Point mutations in a minibinder against the probable glycine cleavage system H protein

The target is the probable glycine cleavage system H protein: MRPVDKGYKGCKIPEELYYDLEYHVWARIDGSIVTIGATDPAQAYAGEIIYIKIKDKGTKIERGGILATVESAKYMGPMRSPVSGTVVEVNQEVASNPALINQDAYGNWVVQLEAEKIEEELKLLTPGNEALEKYRSIIDEWGIECREE

The starting minibinder is: GKEELAEELLELMKELFKNLKNEDVKDFKESAPKLKVRIENGEVIISAPGAFPIGLQFNLDVLERFLDRYMDPNDPIVKKIREVIEKLRKELQ

The predicted pose of the binder on its target:
Amino acid sequence: MRPVDKGYKGCKIPEELYYDLEYHVWARIDGSIVTIGATDPAQAYAGEIIYIKIKDKGTKIERGGILATVESAKYMGPMRSPVSGTVVEVNQEVASNPALINQDAYGNWVVQLEAEKIEEELKLLTPGNEALEKYRSIIDEWGIECREE
Amino acid sequence: GKEELAEELLELMKELFKNLKNEDVKDFKESAPKLKVRIENGEVIISAPGAFPIGLQFNLDVLERFLDRYMDPNDPIVKKIREVIEKLRKELQ
């Protein structure tokens, strides 16, 4: 059994990522560049995402600030950044087809930021191996499955 | 003024949510008593507690898209909500 594919009720929680368990976003950190998207459990709870408006390149965002407005049948509101930084890339495929997030939450990232306070703010995030354990409880509380397996 | 219009919008949205019939969004019914309104930085925000993917936060643009997608445009309460939105946009300029 491969550890990379371990999850819970079909929801994947890759071990190599960092997670904000309050905002339900993941972060991949490559030096000062942080790639951000919705977690698999969050997309499953939200249902099909039909609208996203992502902040433009050049926008400065503080941790907890709005990166995007997301709309589905179950949620309408902001998606918030786990770190402070400036938007350096927007995923235009997701911008024009947000349901891609539901198909593959980790392949279909939302923004990339040039981080400002990564050393400090990384300490606020949950590493992937710990995140899986915490998400088991959340997935059960939400009453969801990402995929039947 | 804008505060009275915002409170009127809140009450109309509570009534709208209380009587939701569309199966895709009927779960928002339970949010109706939790809705609150505020004006922040010249923007009207109606919300129920939570953060992505739980909860709701509407600005006027989000609300109009919700009405377009899920509601009958001939419903009297929808028409009233749109009238209040239009008045609010003028007051907030």

Nothing here was measured, and every structure and outcome comes from computational prediction.

1. D27E, in the binder's second helix, ranks about level with the starting design, which stays the incumbent. The aspartate forms a salt bridge with target K74, whereas glutamate, with the same charge and an extra methylene, only grazes that lysine. This suggests that the salt bridge contributes little.

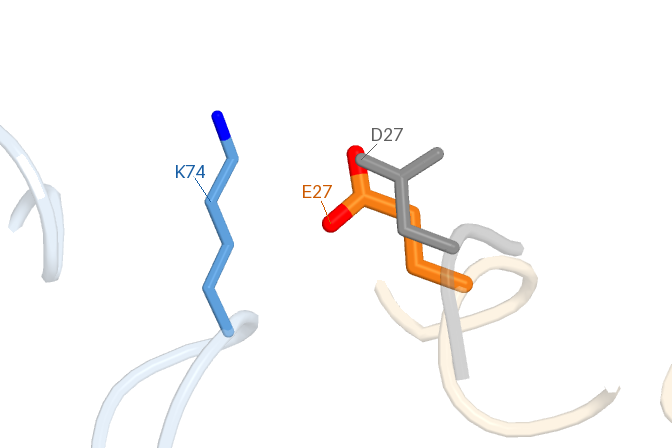
D27E beside target K74, with the old side chain in gray, the new one in orange and the target in blue. These views use one predicted model apiece and draw its polar contacts as dashes; the text follows the consensus of the predictions, so the two can differ.

2. G55R, in the binder loop leading into the third strand, ranks far worse. The glycine lies just within reach of target K74, Y75 and M76, and with arginine there the binder can no longer be placed reliably. A long charged side chain may not fit so close to the target, or the loop may need backbone angles that glycine adopts most easily.

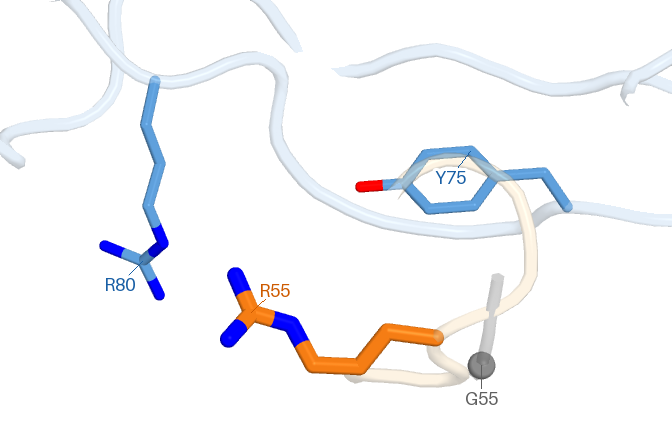
G55R shown with target Y75 and R80.

3. With F52A, in the same loop, the modelled interface deteriorates sharply. The phenylalanine nestles against target A38, A42, Y75 and M79, and also makes a backbone hydrogen bond to Y75. The mutant has no dependable binding mode, probably because a methyl group cannot fill the largely hydrophobic space that the ring occupies.

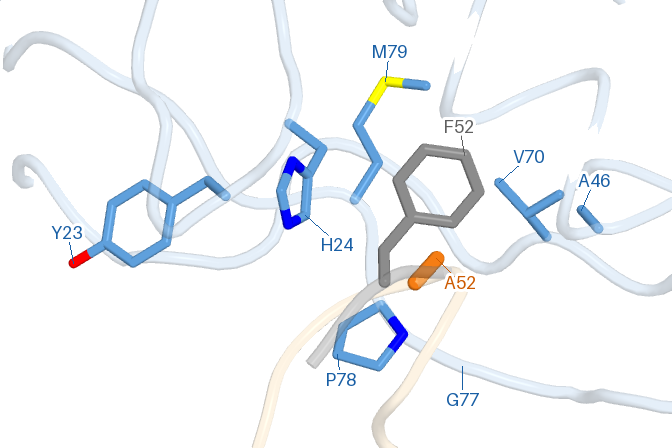
F52A among target Y23, H24, A46, V70, G77, P78 and M79.

4. I54N, also in this loop, ranks far below the incumbent. Isoleucine rests against Y45 and W142, aromatic residues on the target's helices, while the asparagine mutant yields no trustworthy complex. Asparagine is of broadly similar size but polar, so the likely problem is an amide giving up water to face a surface better suited to hydrocarbon.

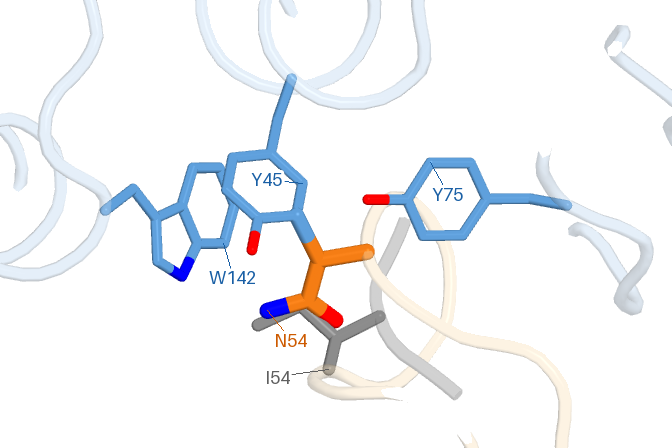
I54N with target Y45, Y75 and W142.

5. I54W puts a large aromatic at that position and ranks worse. The isoleucine's packing with target Y45 and W142 again gives way to an uncertain placement. Taken with I54N, this suggests that the site needs both nonpolar character and a suitable shape, and that an indole is too bulky.

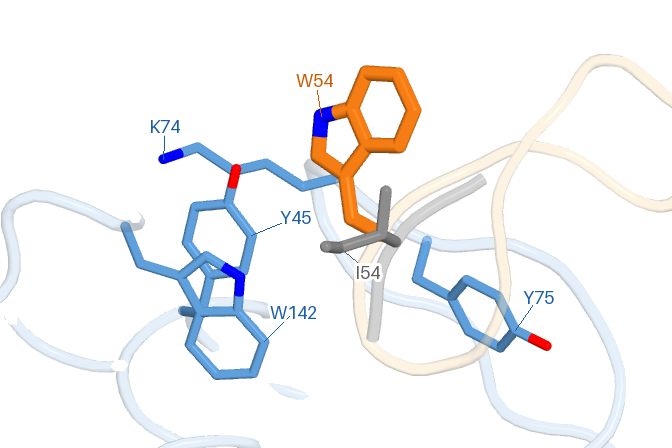
I54W alongside target Y45, K74, Y75 and W142.

6. A51S adds a hydroxyl to the same loop, and the modelled interface improves. Alanine only brushes target E22 and Y75, but serine hydrogen bonds to the backbone of E22, in a target loop. Binder L56 also settles against target Y75 and M76. The new bond plausibly anchors the binder loop with very little added bulk. This mutant becomes the incumbent.

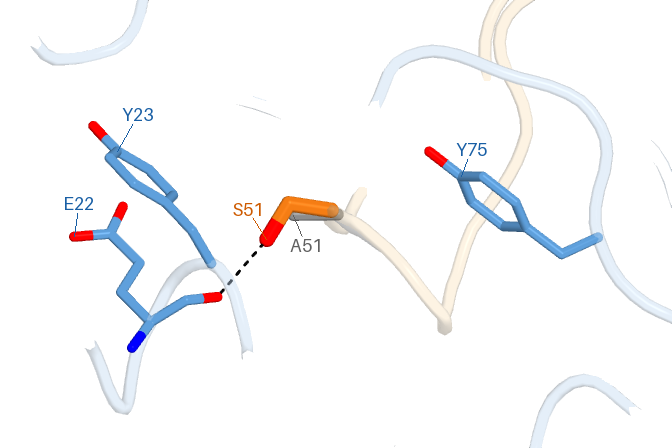
A51S near target E22, Y23 and Y75.

7. F28Q, in the second helix, ranks far worse than the A51S incumbent. The phenylalanine covers target A73, K74, Y75 and M76, where a loop runs into a strand, and glutamine keeps no consistent contact. Binder V25 also leaves target A73, and binder L56 leaves target M76. The ring seems to seat this side of the binder in a way that a flexible polar side chain cannot.

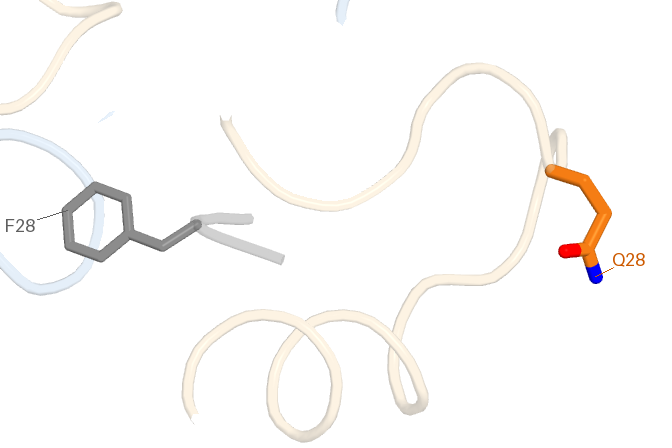
F28Q with the old binder laid onto the new pose, and no target residue near enough to draw.

8. F52A, now with S51 beside it, ranks far worse. The incumbent's ring still sits against target A38, A42, Y75 and M79, and without it the prediction again finds no convincing arrangement. The serine's hydrogen bond apparently cannot make up for the lost packing.

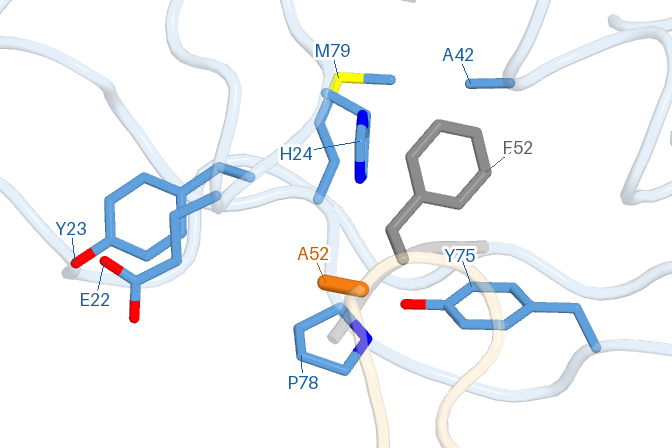
F52A with target E22, Y23, H24, A42, Y75, P78 and M79.

9. Q57V, in the third strand, makes the modelled interface deteriorate badly. Like glutamine, valine pairs backbone to backbone with target M76 and contacts target P78. It even adds target G77, although binder L56 loses target Y75. These small shifts do not explain so large a drop, especially as valine usually suits strands.

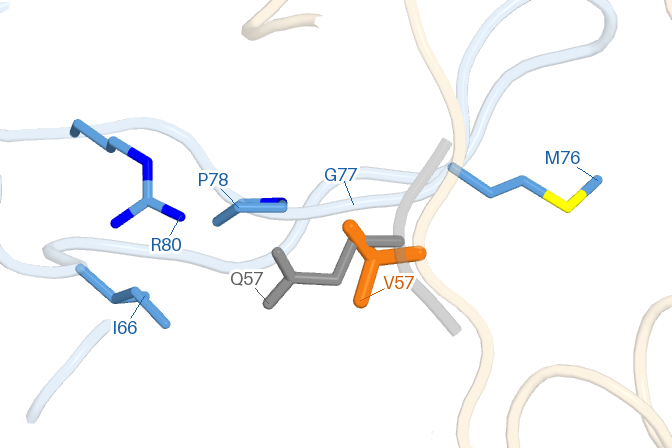
Q57V beside target I66, M76, G77, P78 and R80.

10. V25T, in the loop before the second helix, leaves the ranking essentially unchanged and is not kept. Valine leans on target A73, whereas threonine, similar in shape but more polar, makes no lasting contact. Binder L56 comes away from target Y75 and M76, and binder Y70 from M76, so these contacts all look dispensable here.

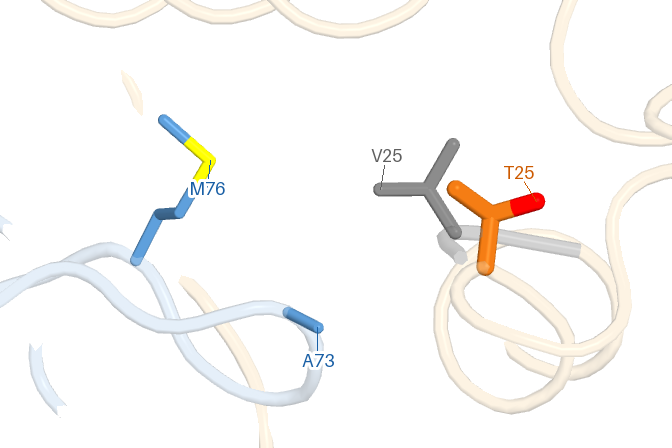
V25T with target A73 and M76.

11. L63I, in the third helix, ranks better. Neither isomer makes sustained contact with the target, and binder L56 actually loses its packing with target Y75 and M76, so the contacts do not account for the gain. Moving the side chain's branch point may adjust how the helix sits within the binder. The incumbent now carries A51S and L63I.

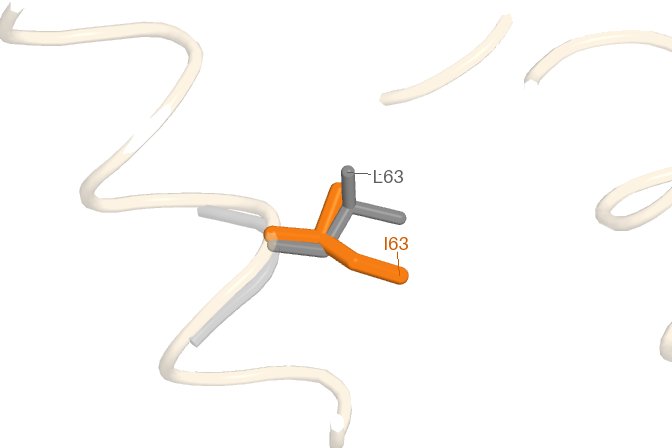
L63I, with no target residue close enough to be shown.

12. V25Y puts a ring in the loop before the second helix, and the modelled interface deteriorates. Tyrosine only skims target A73, where valine packs, and binder Y70 loses target M76. V25T gives up those same contacts at no apparent cost, so the ring's bulk is the likelier cause.

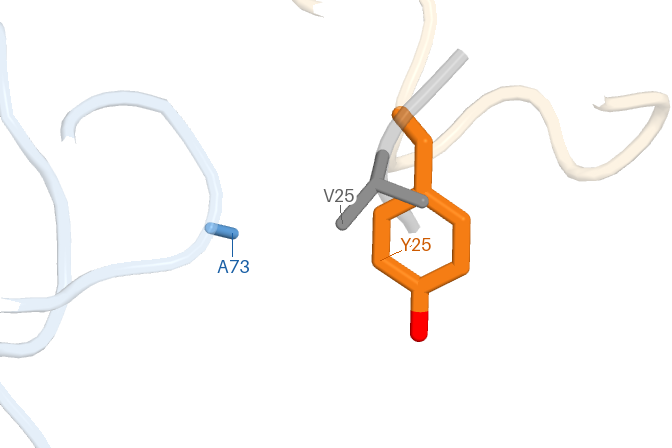
V25Y next to target A73.

13. With V62I, in the third helix, the modelled interface improves. Valine contacts target E71 and M76, and isoleucine keeps both while reaching target T69. The extra carbon probably covers the face of these target strands more fully while preserving the branched, nonpolar character of the position. V62I joins A51S and L63I in the incumbent.

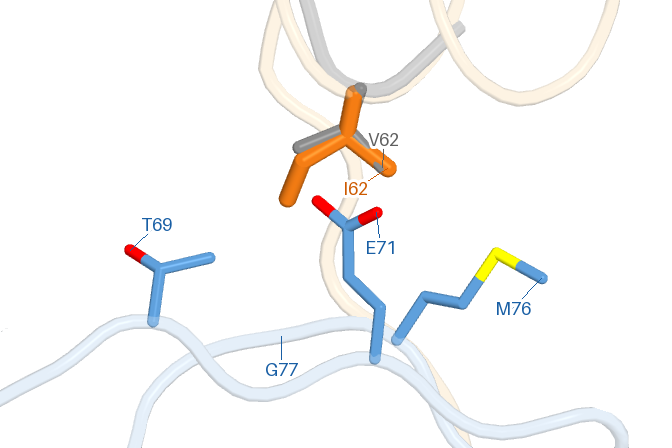
V62I shown with target T69, E71, M76 and G77.

14. F52W enlarges the aromatic next to S51 and ranks far worse. Phenylalanine fits among target A38, A42, Y75 and M79, but with tryptophan the binder's position becomes uncertain. Since alanine also fares badly, the site appears closely matched to a phenyl ring, with too little room for an indole.

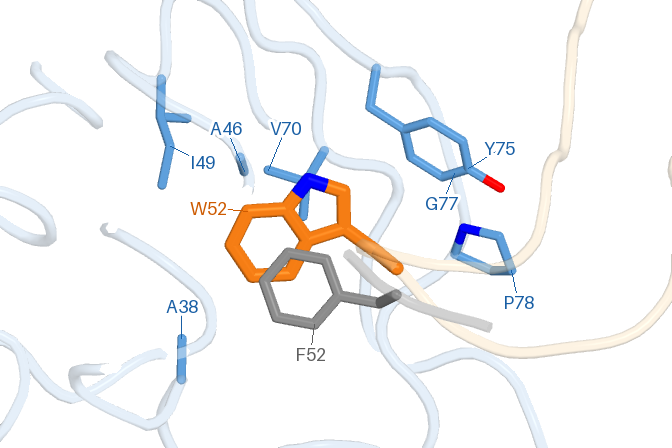
F52W among target A38, A46, I49, V70, Y75, G77 and P78.

15. F28M, in the second helix, ranks below the incumbent. Methionine retains target K74 and M76 but loses A73 and Y75, although binder L56 regains contact with target Y75. The penalty is milder than for glutamine, which suggests that a nonpolar chain does part of the job and a broad, flat ring does it more completely.

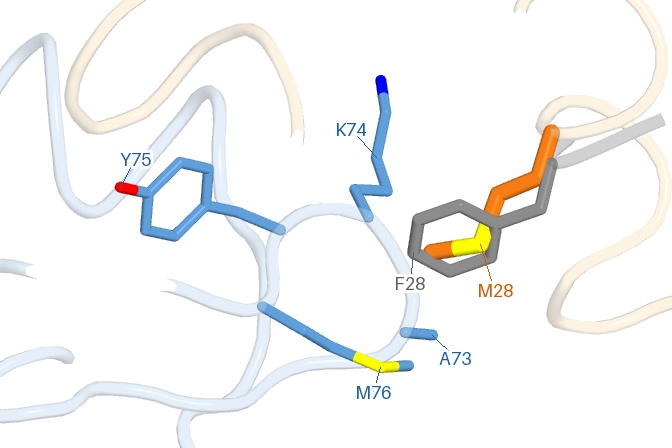
F28M with target A73, K74, Y75 and M76.

16. Q57W, in the third strand, roughly ties with the incumbent and is not carried forward. In this background the glutamine also hydrogen bonds to target R80. Tryptophan gives that up, keeps the backbone pairing with target M76 and the contact with P78, and spreads onto target I66 and G77. Meanwhile binder I62 loses target T69. The gains and losses may simply cancel.

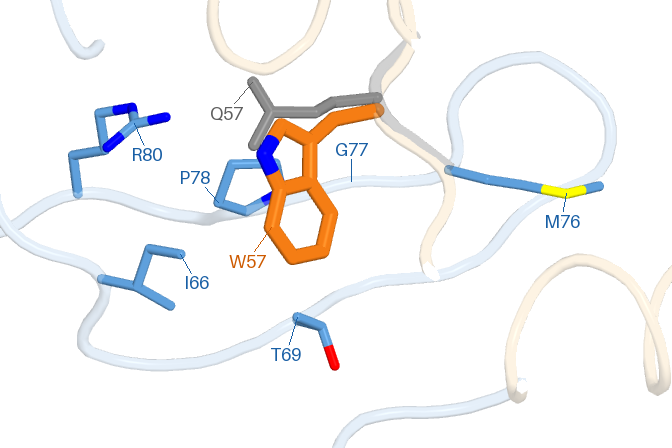
Q57W alongside target I66, T69, M76, G77, P78 and R80.

17. V25F, back in the loop before the second helix, ranks worse. Phenylalanine meets target A73 just as valine does, while binder Y70 loses target M76, as it also does in the neutral V25T mutant. With both aromatics penalized and threonine tolerated, size seems to matter more here than either contact.

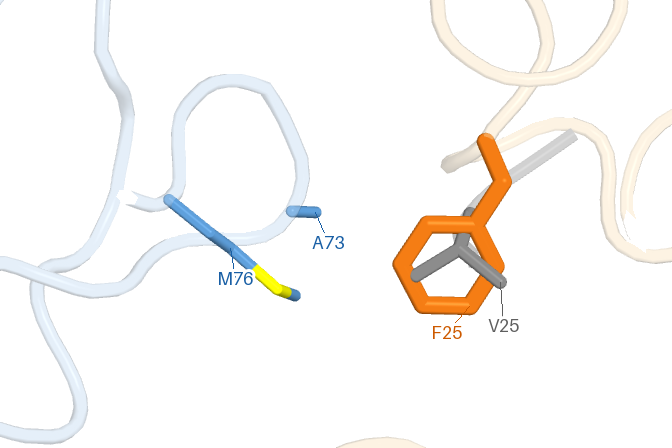
V25F near target A73 and M76.

18. With P53I, between binder F52 and I54, the modelled interface deteriorates severely. The proline tucks in among target H24, A42, Y45, A46 and W142, and the mutant has no reliable docked position. Proline probably supplies both a compact nonpolar shape and a backbone constraint that orients its neighbours, a combination that isoleucine cannot offer.

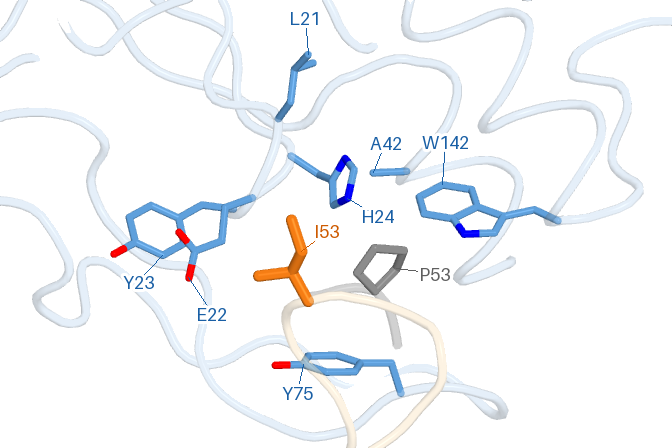
P53I with the mutant laid onto the earlier design's pose, showing target L21, E22, Y23, H24, A42, Y75 and W142.

The best design overall carries A51S, V62I and L63I. It ranks far better than the starting design, and its interface is predicted with confidence.

Its sequence is: GKEELAEELLELMKELFKNLKNEDVKDFKESAPKLKVRIENGEVIISAPGSFPIGLQFNLDIIERFLDRYMDPNDPIVKKIREVIEKLRKELQ

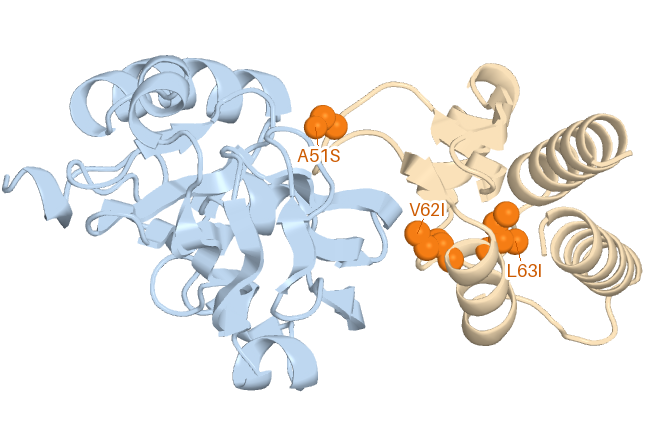
The whole final complex, with the target in pale blue, the binder in pale orange and the side chains changed by A51S, V62I and L63I as orange spheres.

For this target, the predictions favor above all a closely fitting binder loop at positions 51 to 55. That means a serine at 51 to hydrogen bond with the target's E22 backbone, and phenylalanine at 52 against target A38, A42, Y75 and M79. Proline at 53 and a medium-sized aliphatic, isoleucine, at 54 meet target Y45 and W142, and glycine is much preferred to arginine at 55.

The other main patch centres on target M76. The models favor a phenyl ring at binder position 28 across target A73 to M76, and they place binder F58, I62, F66 and Y70 around the methionine. Binder position 57 pairs with its backbone and accepts glutamine or tryptophan. Isoleucine is preferred at 62, where it extends the packing, and at 63, where its effect seems indirect. Binder R65 and R69 form salt bridges with target E71 and lie against target Y51 and I50, respectively. Like binder F58, F66 and Y70, they are never mutated, so their importance is untested.

The predictions argue against shrinking or enlarging binder F52, replacing P53 with isoleucine, making 54 polar or bulky, removing the ring at 28, and placing valine at 57 or an aromatic at 25. They are largely indifferent to the salt bridge from binder D27. The changes they reward are small ones that leave the main hydrophobic contacts intact: an added hydroxyl, an added carbon and a shifted branch.